Scientist: The target is a bacterial NIPSNAP domain-containing protein, and the binder is a nanobody of 125 residues. Numbers run sequentially along each chain.

Target sequence: MDRGLWITWYDLPAAGRDAYLSWLHGAYVPKVLARPGVLWAAHYASEEKETVVLSGEKGRLKHVESGVVPAGDRFILLFGGEEAHVFANPTPAAFHAELPEKDRNMLAMRIGERANIMTEYSRVLGPAAGKPAPDMALSPGIQLGSFNAGSHEDEDELAAWYAQWRMPCMEKLPGCVRVRNLASVSGWAKHGILYEFTSVAARNEHFVHHESSNPEMEAWTDRVVRKLVHAPGSPSLAHRIWPPIKT

Starting nanobody: QVQLVESGGGSVQAGGSLRLSCVASGDTFSINSMGWFRQAPGKEREGVAALRPVYDLTYYADSVKGRFTVSLDNAKNTVYLQMNSLKPEDTALYYCAAGDRAFINFGRRGYVDYWGQGTQVTVSA

Modelled complex:
């Protein structure tokens, strides 16, 4: 059971990127995987914004004002654990403080780093789920949302929309592996949604227009989505760079 | 249900080499960590080597590092332990281990879901 997630968004400079990636995958990730209750790791590169095909009406997505939260979004590092408290014993900051100076210098290369410790509160399996092992890395393609909603009433509508429409839709969506509803234990934002696809291409082919034949539900999605305030770069569309995708 | 069957144990003189094999069968689908433990007479079972194939990670006890190599043949569902430069203190019953969770710090024997019956390794002076 992998209900706890530690998610980090960040950018990297072009200089030293290969050395950082070699260190991250060869030294840092193994140290985290050795911690009690840590089950898996996956590292993603976000798609270039120019190539991202968004569903729905252009301009309906709102983002937090510049400077309110760190804005890195080009890389996403995820760890899965048995439960969210795995990543609070120790916390990310306490864990990093005890690392050797070399490791801390590599971590300092991260630009606009934002971390969120989250718990899964619901999941659905899509048609592409197969029989994955619980400790296997996340799927080759992901869409990851990080956002707040407005009032209690807006959150009730969001929850109803997930339970009654979006999550059931994903159970039938070609190329969808799994979707997980997330709530924050620590960090900005309160809500998360992790979609897993067989590839970014499968997401683009099947997800973007999946509501177009149901105008009433498409209108409901529009009302819900317009009430959200996203973190910078959210929703992220990303492909896995480590562990390497196998064909 | 997973079955683990070890082979390759035996007697060898100090400085020699042995290769242990462990064939996994049954519902191996959920195995994400594999490795070797050993137990000398009068001692507690201790970790020797482990791997996590998805991440290409291997781990060794300090006492065997540089001398032993763990590897996996996915096509045969077989994990190997190559033991070189053997010492009399390596004499033990060697167990294949497998599990869903990582047992890379070797104090986590509760993370081992499946054990083999063991194969004896004896190293004479």
């Amino acid at each position: 059971m992998d209900r706890g997630l530690w998610i980090t968004w960040y950018d990297l400079p072009a200089a030293g990127r290969d050395a950082y990636l070699s260190w991250l995958h060869g030294a840092y990730v193994p140290k985290v995987l050795a911690r009690p209750g840590v089950l898996w790791a996956a590292h993603y590169a976000s798609e270039e914004k120019e190539t991202v095909v968004l569903s729905g009406e252009k301009g309906r997505l709102k983002h937090v004002e510049s400077g309110v939260v760190p804005a890195g979004d080009r890389f996403i590092l995820l760890f899965g654990g048995e439960e969210a408290h795995v990543f609070a014993n120790p916390t990310p900051a306490a864990f990093h403080a005890e690392l050797p100076e070399k490791d801390r210098n590599m971590l300092a290369m991260r630009i606009g780093e934002r971390a969120n410790i989250m718990t899964e509160y619901s999941r659905v399996l899509g048609p592409a789920a197969g029989k994955p092992a619980p400790d296997m890395a996340l799927s080759p393609g992901i869409q990851l949302g990080s956002f707040n909603a407005g009032s209690h009433e807006d959150e009730d509508e969001l929850a109803a929309w997930y339970a009654q429409w979006r999550m059931p839709c994903m159970e039938k969506l070609p190329g969808c592996v799994r979707v997980r509803n997330l709530a924050s234990v620590s960090g900005w934002a309160k809500h998360g949604i992790l979609y897993e696809f067989t590839s970014v291409a499968a997401r683009n082919e099947h997800f973007v227009h999946h509501e177009s034949s149901n105008p009433e539900m498409e209108a409901w999605t529009d009302r819900v989505v317009r009430k959200l305030v996203h973190a910078p770069g959210s929703p992220s569309l990303a492909h896995r760079i480590w562990p390497p995708i196998k064909t | 249900q997973v079955q683990l069957v070890e082979s390759g144990g035996g007697s060898v003189q100090a400085g020699g080499s042995l290769r242990l094999s462990c064939v996994a069968s049954g519902d191996t689908f959920s195995i994400n960590s594999m490795g070797w433990f050993r137990q000398a007479p009068g001692k507690e079972r201790e970790g020797v080597a482990a791997l996590r194939p998805v991440y290409d990670l291997t781990y060794y006890a300090d006492s065997v590092k540089g001398r032993f190599t763990v590897s996996l043949d996915n096509a045969k569902n077989t994990v190997y332990l190559q033991m070189n430069s053997l010492k009399p203190e390596d004499t033990a019953l060697y167990y294949c281990a497998a599990g869903d969770r990582a047992f890379i710090n070797f104090g986590r024997r509760g993370y081992v879901d499946y054990w083999g019956q063991g194969t004896q390794v004896t190293v004479s002076a």

How does the starting design sit on the target?

Colleague: That is unresolved. The modelled complex settles on no trustworthy arrangement, so no contact can be assigned to any binder residue. Structures and binding outcomes here all come from computation, so each is a prediction, not a measurement. The starting design is our first template, and a variant replaces it only if it is predicted to bind better. The substitutions fall in the CDRs, the three loops that usually do a nanobody's binding.

Scientist: Take tyrosine in place of Ile104 and phenylalanine in place of Arg108, both in CDR3. The old contacts are unknown. Is the binder predicted to improve?

Colleague: It appears not; predicted binding worsens, and the template stays. The new residues have no reliable contacts either. The variant gives up a positive charge at 108 and adds two aromatic rings, but nothing shows which change matters.

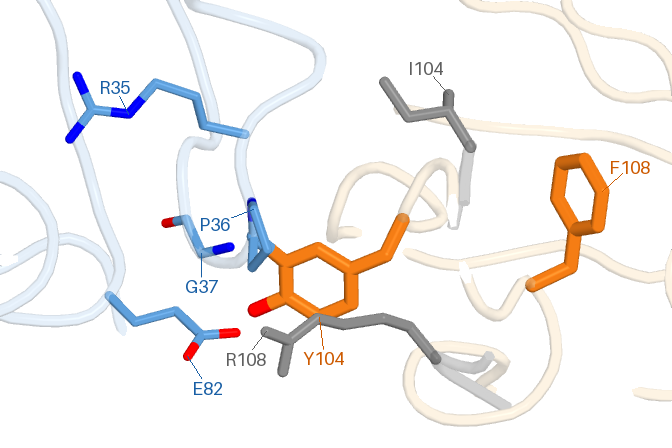
Tyrosine in place of Ile104 and phenylalanine in place of Arg108, near target Arg35, Pro36, Gly37 and Glu82, with the old side chains gray, the new ones orange, the target's residues blue, and the old binder laid onto the new pose. Here and below, any dashes link polar atoms that lie close in one sampled model; only those that persist from model to model count as bonds in the text.

Scientist: Now phenylalanine in place of Ser30 in CDR1, with tyrosine in place of Arg108. Neither old residue has a known contact. Is this variant predicted to be a stronger or weaker binder than the template?

Colleague: Weaker, by prediction, so the template is unchanged. The pose remains uncertain. Tyrosine, unlike phenylalanine, brings a hydroxyl to 108, but it also lacks arginine's charge. That loss may hurt, though Ser30 changes too.

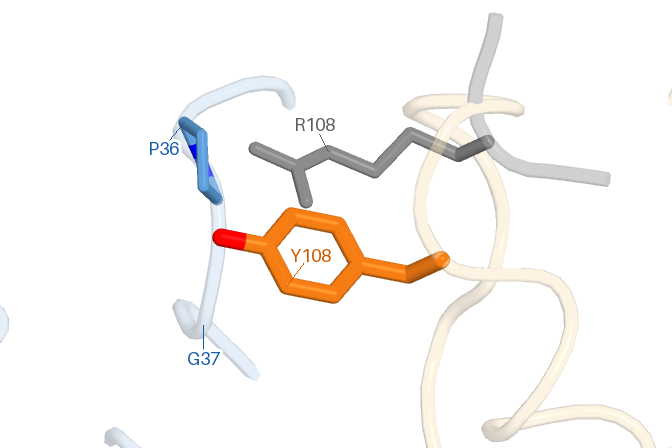
Tyrosine in place of Arg108, near target Pro36 and Gly37.

Scientist: Consider threonine in place of Ser33 in CDR1 and threonine in place of Ile104 in CDR3, again with no old contacts to go on. Is binding predicted to rise, fall or hold?

Colleague: It is predicted to fall, and the template stays. No dependable contacts appear. Threonine is more polar than isoleucine, which may suit 104 poorly, but the pair can't be separated.

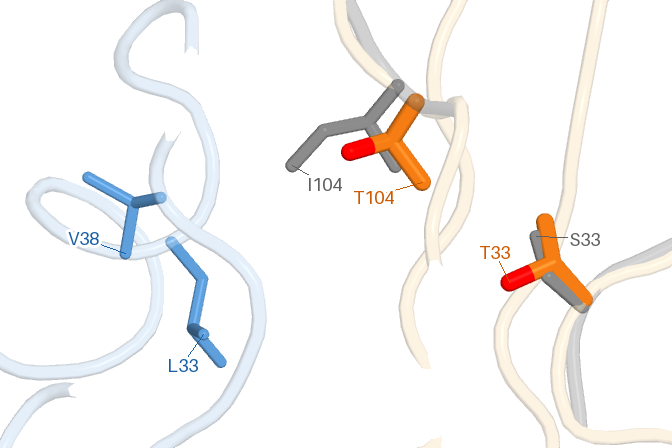
Threonine in place of Ile104 and of Ser33, near target Leu33 and Val38, with the old binder laid onto the new pose.

Scientist: Is the binder predicted to improve with asparagine in place of Leu57 in CDR2 and tyrosine in place of Asp100 in CDR3? Their old contacts are unknown too.

Colleague: It appears not; the prediction is worse, and the template is kept. The new contacts are unresolved. Asparagine swaps a greasy side chain for a polar one, a plausible cost, while tyrosine removes a negative charge. Either could be responsible.

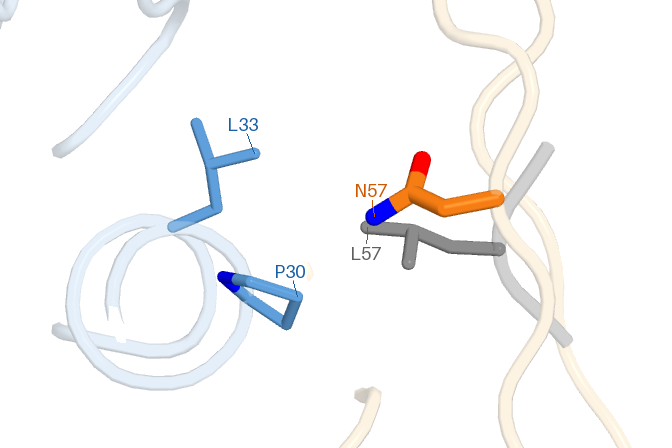
Asparagine in place of Leu57, near target Pro30 and Leu33.

Scientist: Next, glutamine in place of Phe29 in CDR1 and valine in place of Arg52 in CDR2, with the old contacts still undefined. Stronger or weaker than the template?

Colleague: Weaker, as predicted, so the template holds. With no reliable pose, the contacts don't explain it. Valine does remove the positive charge at 52, which is one possible reason.

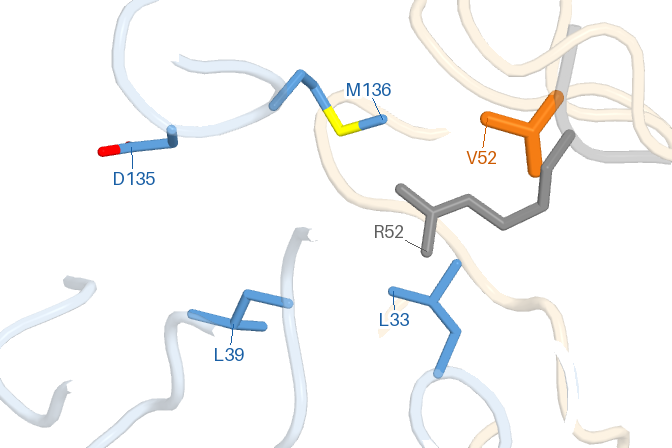
Valine in place of Arg52, near target Leu33, Leu39, Asp135 and Met136.

Scientist: Consider asparagine in place of Arg52 and aspartate in place of Leu57, both in CDR2 and both without known contacts before the change. Does predicted binding rise, fall or hold?

Colleague: It falls, and the template remains. No firm contacts emerge. Asparagine is polar but uncharged, so 52 again loses its positive charge, while 57 gains a negative one. The two effects can't be told apart.

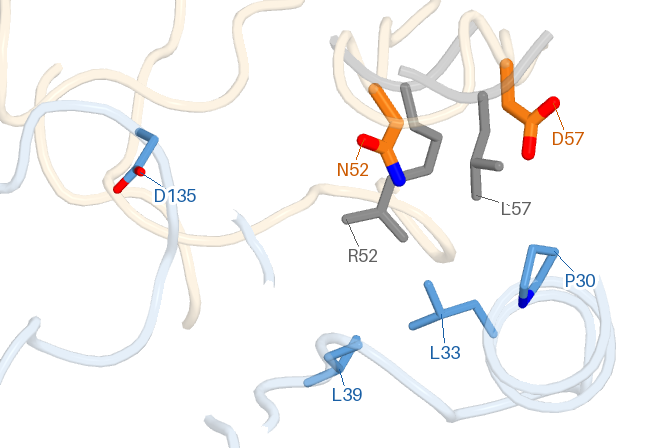
Asparagine in place of Arg52 and aspartate in place of Leu57, near target Pro30, Leu33, Leu39 and Asp135.

Scientist: Is the binder predicted to improve with three substitutions: lysine in place of Asn32 in CDR1, and methionine in place of Leu57 and histidine in place of Tyr59 in CDR2? No old contacts are known.

Colleague: It appears not; predicted binding drops, and the template stays. The pose is still unsettled. Methionine keeps 57 nonpolar, so polarity there can't be the whole story, and three changes at once leave the cause open.

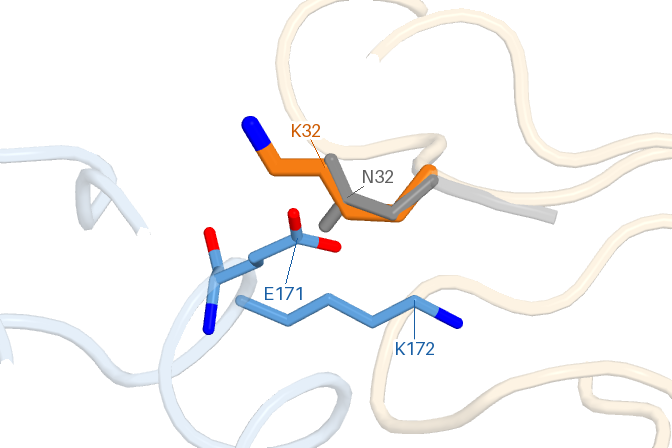
Lysine in place of Asn32, near target Glu171 and Lys172, with the old binder laid onto the new pose.

Scientist: What about valine in place of Asn32 in CDR1 and valine in place of Tyr55 in CDR2, the old contacts being unknown? Stronger or weaker than the template?

Colleague: Weaker, according to the model, and the template is unchanged. No contacts can be trusted. Valine at 55 loses an aromatic ring and a hydroxyl, which may matter, but Asn32 changes alongside it.

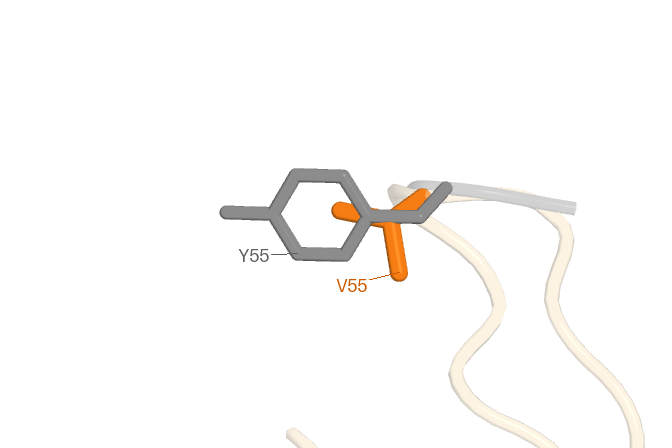
Valine in place of Tyr55, with the old binder laid onto the new pose and no target residue close enough to be drawn.

Scientist: Consider serine in place of Ala102 and valine in place of Ile104, both in CDR3, from the same unresolved pose. Does predicted binding rise, fall or hold?

Colleague: It rises, and this variant becomes the template. Contacts can now be read: Val104 rests against the target's Ala34, and Ser102 makes slight contact with its Leu33 and Val38. A small nonpolar side chain plausibly suits an alanine, though the gain belongs to the pair.

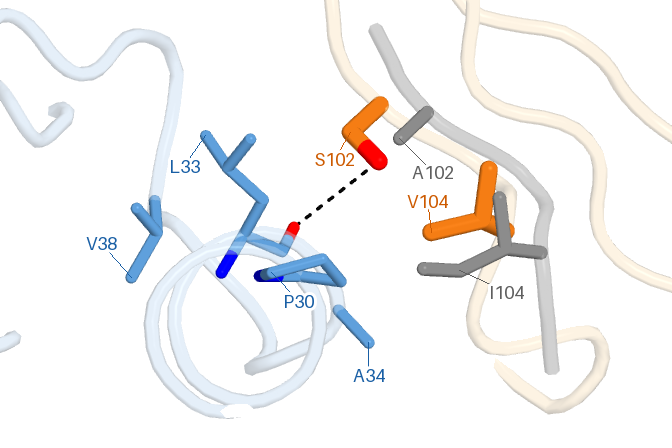
Valine in place of Ile104 and serine in place of Ala102, near target Pro30, Leu33, Ala34 and Val38.

Scientist: From that template, try phenylalanine in place of Val54 in CDR2 and glycine in place of Asn105 in CDR3. Val54 grazes the target's Pro243, and Asn105 grazes Ala34 and Pro36. Is the binder predicted to improve?

Colleague: It appears so, and the template moves on to this variant. Phe54 lies firmly against the target's Ala137 and Pro243, while Gly105 keeps only a light touch on Ala34. The larger aromatic side chain probably covers more nonpolar surface, but glycine's share is unknown.

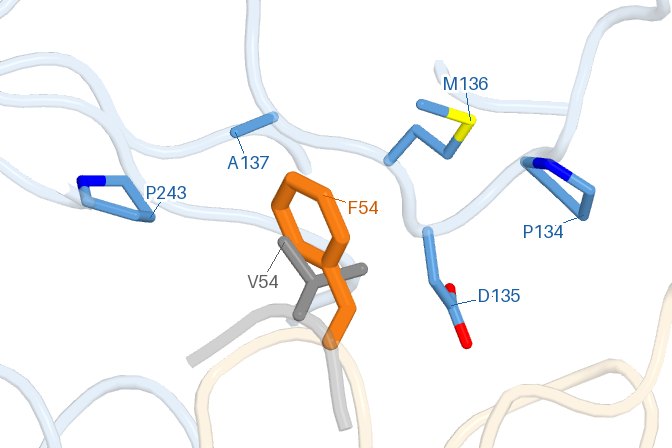
Phenylalanine in place of Val54, near target Pro134, Asp135, Met136, Ala137 and Pro243.

Scientist: Now three together: aspartate in place of Phe29 in CDR1, and isoleucine in place of both Pro53 and Leu57 in CDR2. Phe29 lies against the target's Lys131, Leu57 against its Pro30, and Pro53 has no lasting contact. Stronger or weaker than the template?

Colleague: Much stronger, by prediction, and it becomes the template. Ile57 keeps Pro30 and adds the target's Trp242. Asp29 and Ile53 touch nothing steadily. Elsewhere, Phe54 gains Pro134, and Tyr55 gains Asp135 but gives up Leu33 and a hydrogen bond to the backbone of Ala41. Tyr111 loses its hydrogen bond to Glu82. The wider nonpolar contact at 57 may contribute, but the three substitutions can't be ranked.

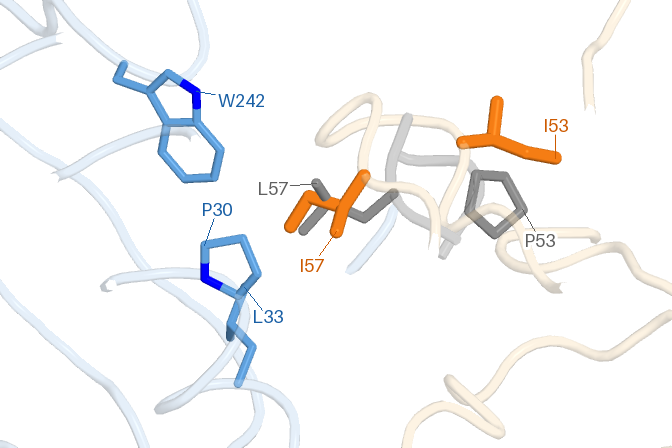
Isoleucine in place of Leu57 and of Pro53, near target Pro30, Leu33 and Trp242.

Scientist: Consider asparagine in place of Asp29 and methionine in place of Ile57. Asp29 has no steady contact, while Ile57 lies against the target's Pro30 and Trp242. Does predicted binding rise, fall or hold?

Colleague: It falls sharply, so the template stays. The modelled pose is no longer reliable, and neither new residue has a contact to report. Methionine is nonpolar too, so lost greasiness doesn't account for the result, and asparagine's removal of a charge may also count.

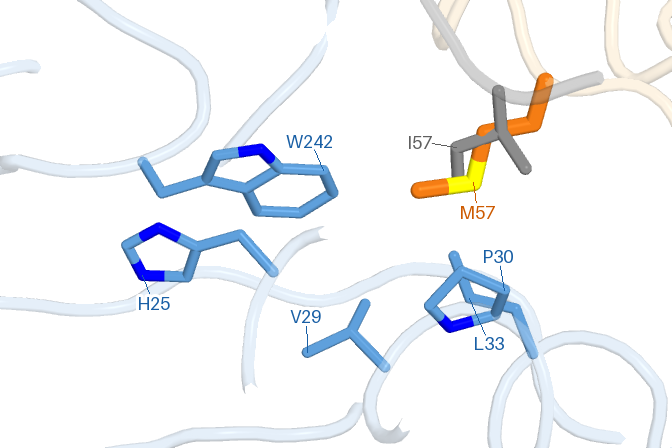
Methionine in place of Ile57, near target His25, Val29, Pro30, Leu33 and Trp242.

Scientist: Is the binder predicted to improve with threonine in place of Ser33 in CDR1 and arginine in place of Tyr111 in CDR3? Neither old residue holds a steady contact.

Colleague: It appears not; predicted binding worsens, and the template is kept. Arg111 does form a salt bridge with the target's Glu82, as opposite charges can, while Thr33 touches nothing steadily. The contacts don't explain the decline. One new salt bridge is simply no guarantee of a better prediction.

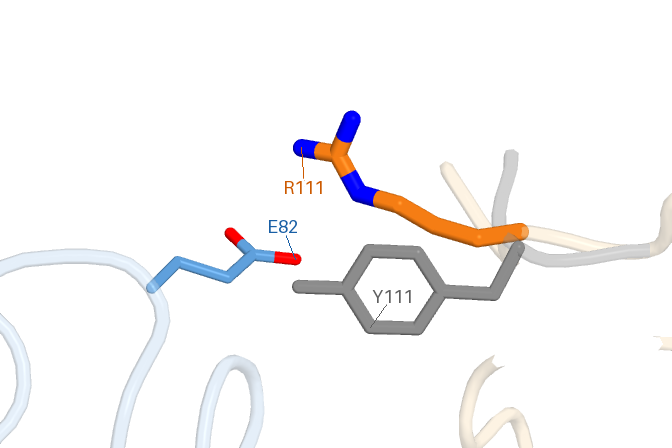
Arginine in place of Tyr111, near target Glu82, with the old binder laid onto the new pose.

Scientist: Keep arginine in place of Tyr111, but pair it with isoleucine in place of Ser102, also in CDR3. Neither Tyr111 nor Ser102 has a steady contact in the template. Stronger or weaker?

Colleague: Stronger, by prediction, and this becomes the template. Neither new residue holds the target, and the salt bridge to Glu82 is absent. Instead, Phe103 and Phe106 now rest against the target's Ala34, where Val104 no longer does. Asp100 also comes near Asp135, an unfavorable pairing of like charges. The added aromatic contact may outweigh that, but how the substitutions bring it about is unclear.

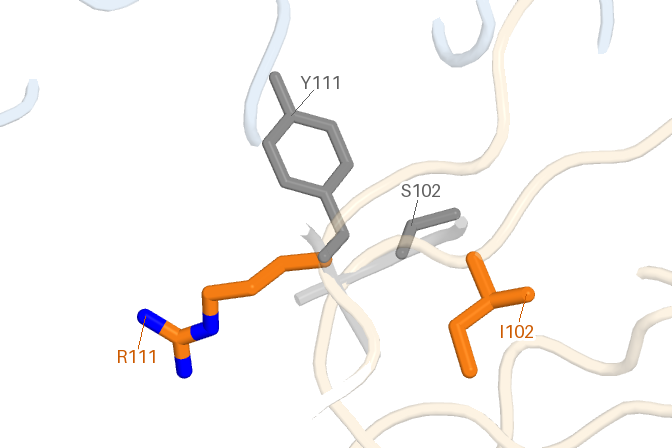
Arginine in place of Tyr111 and isoleucine in place of Ser102, with no target residue close enough to be drawn.

Scientist: Consider methionine in place of Arg101 and proline in place of Arg108, both in CDR3. Arg101 lies against the target's Leu39. Arg108 rests on Pro36 and hydrogen-bonds to the backbone of Ala34. Does predicted binding rise, fall or hold?

Colleague: It falls steeply, and the template stays. The pose becomes unreliable, leaving no contacts to assign. Proline's side chain can't make the hydrogen bond that arginine's does, a likely part of the loss, though Arg101 changes as well.

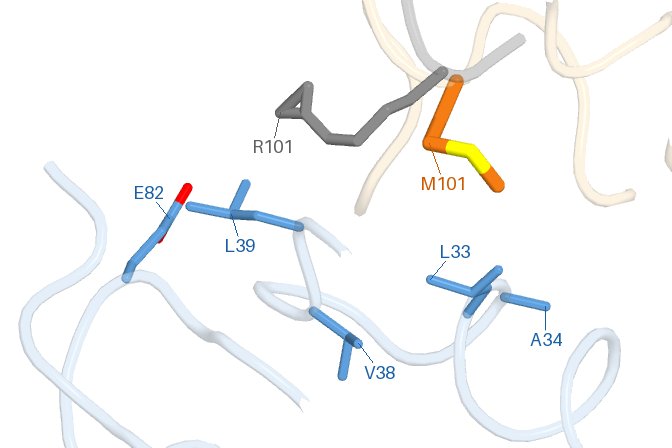
Methionine in place of Arg101, near target Leu33, Ala34, Val38, Leu39 and Glu82.

Scientist: Which design is the best overall?

Colleague: The variant with Ile102 and Arg111. It is predicted to bind far better than the starting design, and its modelled interface is a confident one.

Best design: QVQLVESGGGSVQAGGSLRLSCVASGDTDSINSMGWFRQAPGKEREGVAALRIFYDITYYADSVKGRFTVSLDNAKNTVYLQMNSLKPEDTALYYCAAGDRIFVGFGRRGRVDYWGQGTQVTVSA

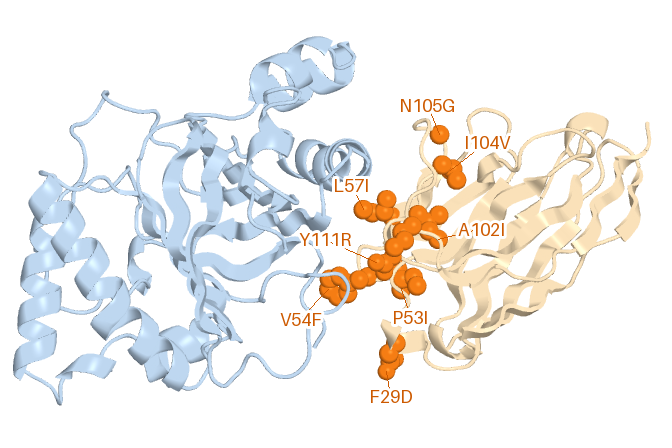
The whole complex, with the target pale blue, the binder pale orange, and the side chains that differ from the start shown as orange spheres.

Scientist: What does this target want from a binder?

Colleague: The predictions favor nonpolar and aromatic side chains over a largely greasy surface, with arginines placed around it.

In CDR2, Phe54 covers the target's Pro134, Ala137 and Pro243, and Ile57 covers Pro30 and Trp242. Asparagine, aspartate and methionine at 57 all sit in losing variants, always with partners, so shape may matter there as well as polarity. Tyr55 reaches Trp40, Asp135, Trp242 and Pro243, and hydrogen-bonds to the backbone of Asp135. Tyr59 lies on Pro30 and hydrogen-bonds to its backbone. Keeping both tyrosines looks prudent.

Arg52 pairs with Asp135 and hydrogen-bonds to the backbone of Leu39. Both uncharged replacements lose, though never tested alone. In CDR3, Arg101 covers Leu39, and Arg108 holds Pro36 and the backbone of Ala34. Phenylalanine, tyrosine and proline at 108 all lose, again in combinations. Phe103 and Phe106 rest on Ala34, with Phe103 also reaching Leu33.

In CDR1, Asn32 lies against Asp135, and variants with lysine or valine there lose.

What to avoid is mostly negative charge near Asp135. Asp100 is already an awkward neighbor, yet the one variant replacing it, with tyrosine, also changes Leu57 and loses, so a remedy remains open. Nor should a new contact be trusted by itself: Arg111 gains a salt bridge in a losing variant and lacks it in a winning one.